The target was a Streptomyces protein of peptidase inhibitor family I36: MHDVKRRVPLLVGAALLVGGASIPAQAVDTAPHTVRVAKGQGKEACSWGVVCLYENADRNNGANAPMLLTNQNIPRLGKYAFDNKAGSVCNHTTRPVRVYERAGYKGPSETVKPAGCKNVRASFDDKASSLRFTS

The starting antibody Fv, numbered sequentially along each chain, was: VH: QVQLVESGGGVVQPGGSLRLSCAASGFTFSKYNMHWVRQVPGKGLEWVAIISDDGDNKYYADSVQGRFTISRDNSKKTLFLRMNSLRAEDTAVYYCAKSDEDGTYIAYWGQGTLVTVSS VL: DIQMTQSPSTLSASVGDRVTITCRASQGIGSYLAWYQQKPGKAPKLLIYKASSLQSGVPSRFSGSGSGTEFTLTITSLQPEDFATYYCQQYYNHYTFGQGTKVEIK

A model of the two together, with the target as the first chain:
């Protein structure tokens, strides 16, 4: 049965580091704060409710590789050792997400629509440093 | 003017299958995420599924995961819902729905088609 | 999931009245909220998006307000054609509808 706890204590962005791995995402009745680095490939590695940054194009197709999963704004991807690494993105949320070249939501950006997956454009490949949900 | 016209509803026995279609016109179909939403007669609304504008990404409500398949044909401007292993609780009016330009909220709804699952 | 609770469930009012419908989210959803009108036997119709933005073609007597967990739909001068059920819907995380508020004209 689901854990009856409704919320985890809030810490800014990073409080639930292993929640998805240790406590399944559906274990709470609300969307817990999730920021997690893992190895994976394909759409199936990106559960609904999060945005996934994949190190390689095509959602790491062909082999498990580093990926970052988040339902939080991330002002500095370097905090998770994922600065300048993203080759592709899946947005399995209901909100648009914007990925930026510089930390602090600055510089050139690329928007991924809800339910969308895309390779970042070549000029943006391996340059993402922050992301946030917009609109 | 946006138009969404659902078809393919009907009466089916539990465990049966049904395929719904939605013909779209009045907008550039391939630019928009599409949804199915259902409503038990006299009751509230329940979201069922979303498909991305290019058709490559799909997501389902837990209640239908593994039994329903959303798909689209952008050249024919048509959205589909294949429903397998139908249950009595799947009885509802099924609405085809179009997202807003940014893919966030549901902007337009079709007239709906009734699916009745009964023994 | 984020639960959306509407109040009241049913509301009776006269033509010309100011009507207020409340929608509460079980957690903060920013302004990721839409309002829909549904008349008997018809599909829902979008009224308000982003909590307060009026959809094109919707009469100006409709307005939306709120953010976070508390949201309000207001009809400033109720008309006979406003007899309907009204639903809020969050799109912050998944898609969840409120249970509906039926507005009955006296």
């Amino acid at each position: 049965m689901h854990d009856v706890k409704r919320r985890v204590p809030l810490l800014v962005g990073a409080a639930l580091l292993v929640g998805g791995a240790s406590i399944p995402a559906q274990a709470v009745d609300t969307a817990p704060h999730t920021v997690r680095v893992a190895k994976g490939q394909g759409k199936e590695a990106c559960s609904w409710g999060v945005v996934c940054l994949y190190e390689n194009a095509d959602r790491n197709n062909g082999a498990n590789a580093p990926m970052l999963l988040t339902n939080q704004n991330i002002p500095r991807l370097g905090k998770y050792a994922f600065d300048n690494k993203a080759g592709s993105v899946c947005n399995h949320t209901t909100r648009p997400v914007r990925v930026y070249e510089r930390a602090g939501y600055k510089g050139p950006s690329e928007t991924v629509k809800p339910a969308g997956c895309k390779n970042v454009r070549a000029s943006f490949d391996d340059k993402a440093s922050s992301l946030r949900f917009t609109s | 003017q946006v138009q969404l016209v659902e078809s393919g509803g009907g009466v089916v026995q539990p465990g049966g299958s049904l395929r719904l279609s939605c013909a779209a016109s009045g907008f550039t179909f391939s630019k928009y995420n599409m949804h199915w939403v259902r409503q038990v007669p006299g009751k509230g609304l329940e979201w069922v599924a979303i498909i991305s504008d290019d058709g490559d990404n799909k997501y389902y409500a837990d209640s239908v995961q593994g039994r329903f398949t959303i798909s689209r044909d952008n050249s024919k401007k048509t959205l589909f819902l294949r429903m397998n292993s139908l249950r009595a609780e799947d009885t509802a009016v099924y609405y085809c729905a179009k997202s807003d330009e940014d893919g966030t909220y549901i902007a337009y709804w079709g007239q709906g088609t009734l699916v009745t699952v009964s023994s | 999931d984020i639960q959306m609770t509407q109040s009241p469930s049913t509301l009776s009012a006269s033509v010309g009245d100011r009507v207020t419908i409340t929608c509460r989210a079980s957690q903060g959803i920013g302004s990721y909220l839409a309002w829909y009108q549904q008349k008997p036997g018809k599909a829902p119709k979008l009224l308000i998006y982003k909590a307060s933005s009026l959809q094109s073609g919707v009469p100006s007597r409709f307005s939306g307000s709120g953010s976070g967990t508390e949201f309000t739909l207001t009809i400033t001068s109720l008309q006979p054609e406003d007899f309907a059920t009204y639903y809020c819907q969050q799109y912050y995380n998944h898609y969840t509808f409120g249970q509906g508020t039926k507005v009955e004209i006296k």

All structures and outcomes described here were computed, and none was measured.

## Candidate 1: heavy K58Q

Heavy K58, in CDR-H2, had no consistent contact with the target. The K58Q variant seemed, in the prediction, to bind more strongly than the starting design and became the current lead. The pose shifted and the glutamine grazed target K43. Removing a positive charge near that lysine may have helped.

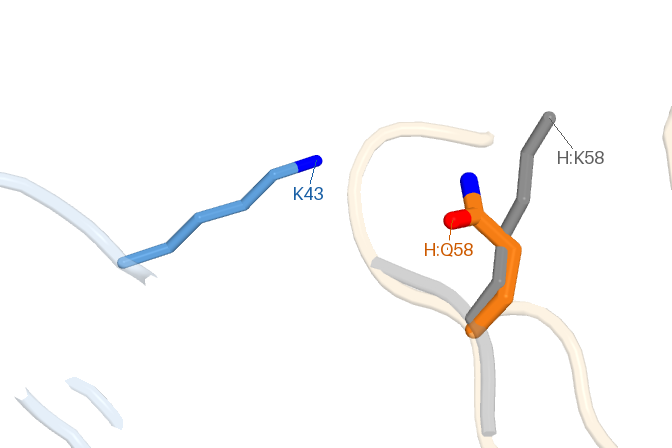
Heavy K58Q beside target K43, with the old side chain in gray, the new in orange and the target in blue. Dashes in these pictures mark polar contacts in a single prediction; the discussion ignores those that don't recur across predictions.

## Candidate 2: heavy I50F, light Y95F

Heavy I50 (CDR-H2) brushed target A115, while light Y95 (CDR-L3) rested against target T94. The variant was expected to show far weaker binding than the current lead. In a shifted pose, heavy F50 lay against target W48 and A115, and light F95 still met target T94. Either the added bulk or the missing hydroxyl could have been responsible.

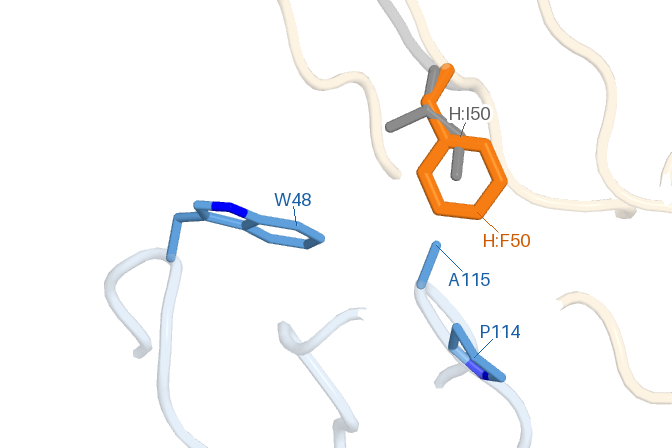
Heavy I50F with target W48, P114 and A115.

## Candidate 3: heavy D56N, light Y91F

Heavy D56 (CDR-H2) formed a salt bridge with target R59 and a backbone hydrogen bond to target K43; light Y91 (CDR-L3) made a backbone bond to target T94. With D56N and Y91F, predicted binding was on par with the current lead, which was retained. The pose moved and the salt bridge disappeared, but both backbone bonds survived, suggesting some tolerance for similarly shaped side chains.

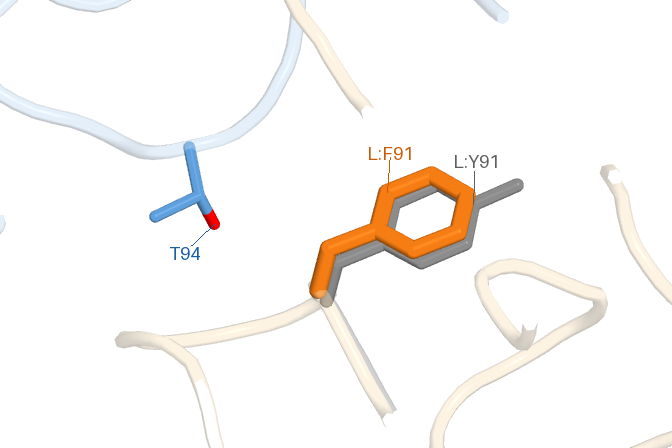
Light Y91F with target T94.

## Candidate 4: heavy D56E, heavy Y59G

In CDR-H2, D56E lengthened the partner of target R59, and Y59G removed a ring lying against target W48. The prediction flagged a possible affinity loss. The pose shifted, the salt bridge broke and heavy G59 scarcely reached target W48. New packing by heavy I50 and N57 apparently did not compensate.

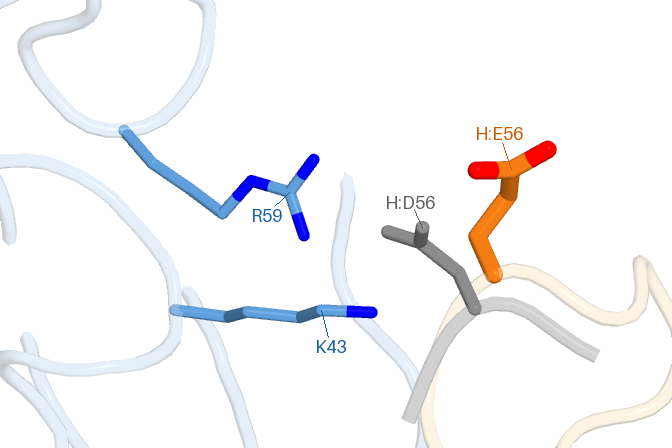
Heavy D56E with target K43 and R59.

## Candidate 5: heavy D102L, light Y95L

Heavy D102 (CDR-H3) skimmed target P96, K113 and P114, and light Y95 contacted target T94. The modelled double-leucine variant seemed to bind far less strongly than the current lead. As the pose moved, heavy L102 settled against target P96, while light L95 nearly lost target T94. The missing ring or the missing charge may have outweighed the new packing.

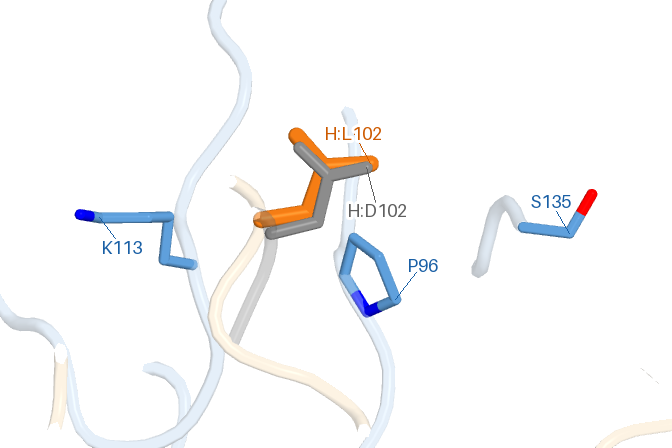
Heavy D102L with target P96, K113 and S135.

## Candidate 6: heavy E101Y, heavy G103I

Both original CDR-H3 residues lightly touched target K113, and the glycine also grazed target P114. Much weaker binding than the current lead's was expected of this variant. It could not be placed reliably, so no contacts explained the result. Bulkier side chains may have disturbed the loop.

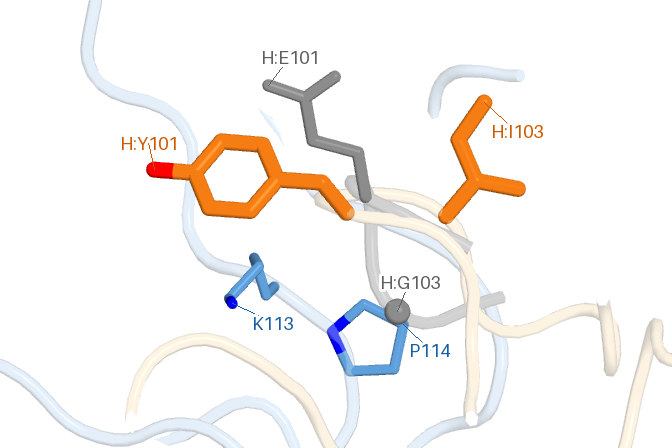
Heavy E101Y and G103I, overlaid on the earlier pose, with target K113 and P114.

## Candidate 7: heavy S52K, heavy D102S

Heavy S52 (CDR-H2) sat against target A115, while heavy D102 only skirted target P96, K113 and P114. S52K with D102S gave a far poorer predicted binder than the current lead. The pose was again uncertain. A long lysine might not have fitted where serine did, although its effect was not isolated.

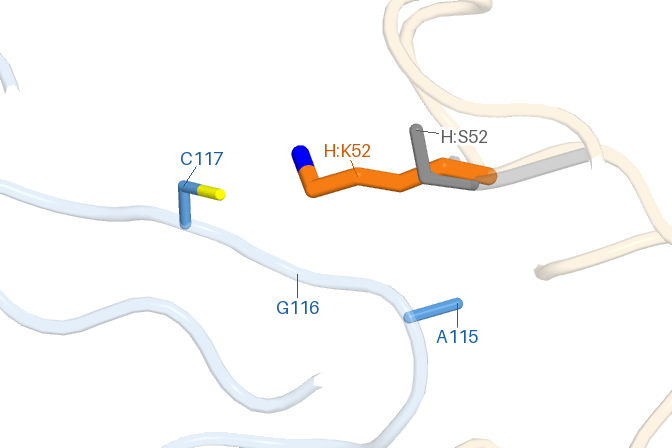
Heavy S52K with target A115, G116 and C117.

## Candidate 8: light Y92F, light Y95F

In CDR-L3, light Y92 lay along target R95 and made backbone hydrogen bonds to target T94 and R95; light Y95 met target T94. Removing both hydroxyls raised a flag for a possible large loss of predicted affinity. These contacts all persisted in a shifted pose and so offered no explanation. The mutation shared with candidate 2 cast suspicion on Y95F.

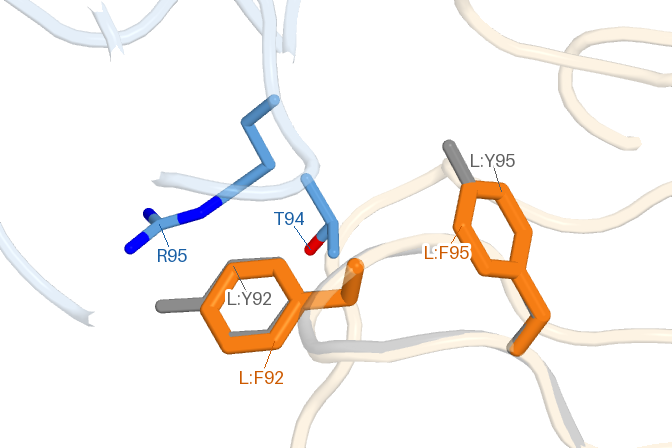
Light Y92F and Y95F with target T94 and R95.

## Candidate 9: light Y32T

Light Y32 (CDR-L1) pressed against target R95 and S135 and hydrogen-bonded to the backbone of target T134. In the model, Y32T appeared to bind much less strongly than the current lead. The pose shifted, leaving threonine only a glancing contact with target S135. It was probably too short to replace the tyrosine's ring and distal hydroxyl.

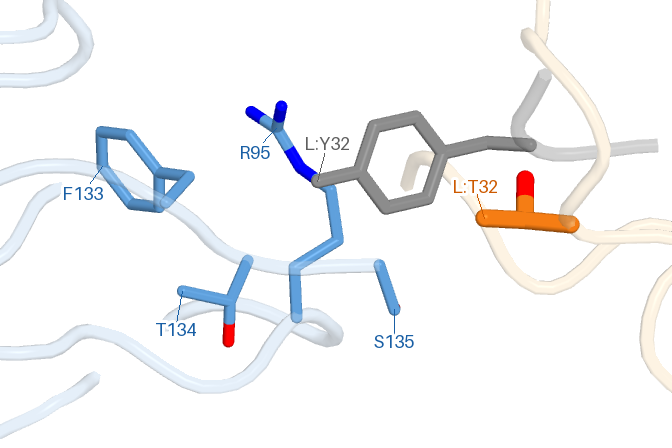
Light Y32T with target R95, F133, T134 and S135.

## Candidate 10: heavy Y59V, heavy D102E

Heavy Y59 leaned on target W48, and heavy D102 lay at the fringe of target P96, K113 and P114. The variant was expected to show stronger binding than the current lead, and both mutations were carried forward. Heavy V59 met target W48 and H92, while heavy E102 remained peripheral. In the shifted pose, heavy W47, I50 and N57 gained packing against target W48, A115 and C117, respectively. A compact hydrophobic residue may have allowed a closer fit, though the glutamate could also have contributed.

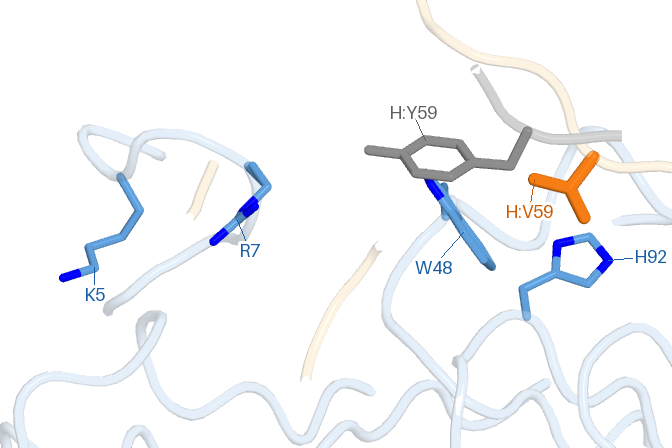
Heavy Y59V with target residues including W48 and H92.

## Candidate 11: heavy N57R

Heavy N57 (CDR-H2) hydrogen-bonded to target H92 and the backbone of target A115, and contacted target C117. N57R made for a much poorer predicted binder than the current lead. Arginine lay against target H92 and A115 without either bond; heavy W47 and I50 lost their packing, and heavy E101 its backbone bond to target K113. The short amide apparently supplied a geometry that arginine could not.

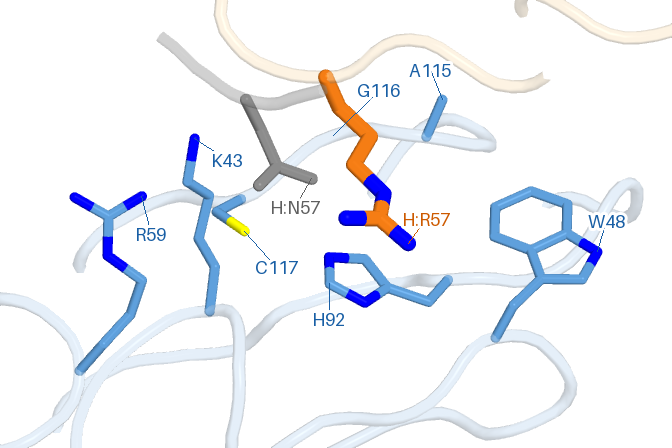
Heavy N57R with target residues including H92, A115 and C117.

## Candidate 12: light Y32R, light Y91N

Light Y32 rested on target R95 and S135, and light Y91 bonded through its backbone to target T94. This pair was flagged for a possible drop in computed affinity. Light N91 kept its bond, and light R32 hydrogen-bonded to the backbones of target T134 and S135. However, the arginine lay against target R95, where charge repulsion may have outweighed those bonds.

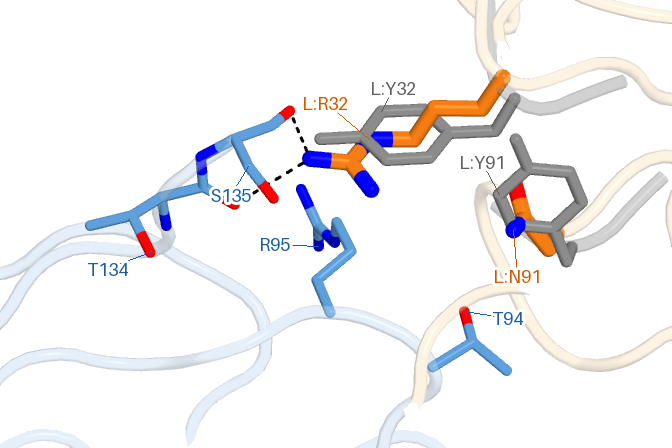
Light Y32R and Y91N with target T94, R95, T134 and S135.

## Candidate 13: heavy V59L, heavy A107D

Heavy V59 contacted target W48 and H92, whereas heavy A107 (CDR-H3) had no stable target partner. The modelled variant seemed to bind more strongly than the current lead and replaced it. Leucine kept the same partners and aspartate gained none, leaving the improvement unexplained by contacts. Fuller packing or an indirect effect on the loop was plausible.

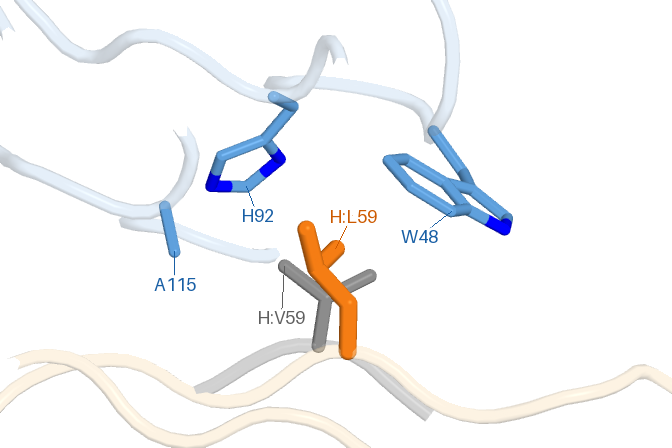
Heavy V59L with target W48, H92 and A115.

## Candidate 14: light Y92E, light Y95S

Light Y92 lay along target R95 and made backbone bonds to target T94 and R95, while light Y95 now touched target W48 and T94. The variant was expected to bind more weakly than the current lead. Light E92 kept its contacts and added a salt bridge to target R95, but light S95 hardly reached target T94. Lost aromatic packing probably cost more than the bridge returned.

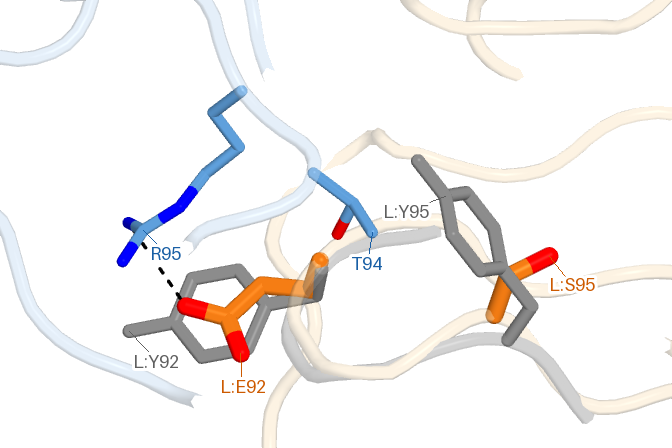
Light Y92E and Y95S with target T94 and R95.

## The resulting design

Candidate 13, carrying heavy K58Q, Y59L, D102E and A107D, was best overall. It was predicted to bind far better than the start, with a confidently modelled interface.

Its sequence was: VH: QVQLVESGGGVVQPGGSLRLSCAASGFTFSKYNMHWVRQVPGKGLEWVAIISDDGDNQLYADSVQGRFTISRDNSKKTLFLRMNSLRAEDTAVYYCAKSDEEGTYIDYWGQGTLVTVSS VL: DIQMTQSPSTLSASVGDRVTITCRASQGIGSYLAWYQQKPGKAPKLLIYKASSLQSGVPSRFSGSGSGTEFTLTITSLQPEDFATYYCQQYYNHYTFGQGTKVEIK

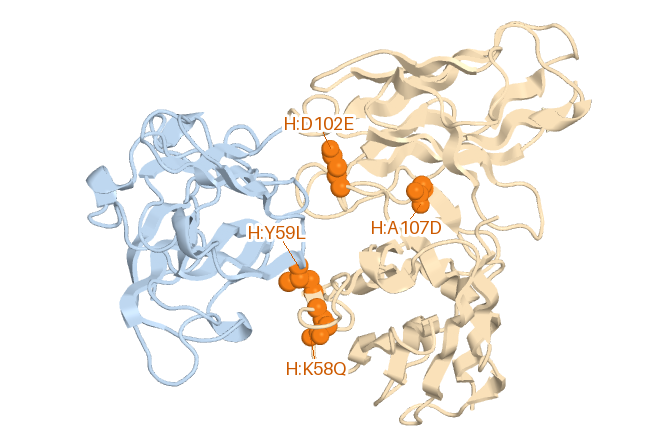
The final complex, with the target pale blue, the binder pale orange and the mutated side chains as orange spheres.

In the heavy chain, the predictions favored a medium-sized aliphatic residue at 59 against target W48 and H92, asparagine at 57 bonding to target H92 and A115, and glutamine at 58, which ultimately hydrogen-bonded to target K43. Paired mutations more tentatively supported a small residue at heavy 52 and an acid at heavy 102. Heavy K31, N33 and D53 engaged target K113 and P114 but were never varied.

In the light chain, the predictions favored tyrosine at 32 against target R95 and S135, and tyrosine at 95 against target W48 and T94, with backbone bonds from light 91 to 93 holding target T94. They argued against arginine at heavy 57 and a short side chain at light 32 and, less directly, against positive charge beside target R95, added bulk at heavy 50, 101 or 103, and replacement of light Y95.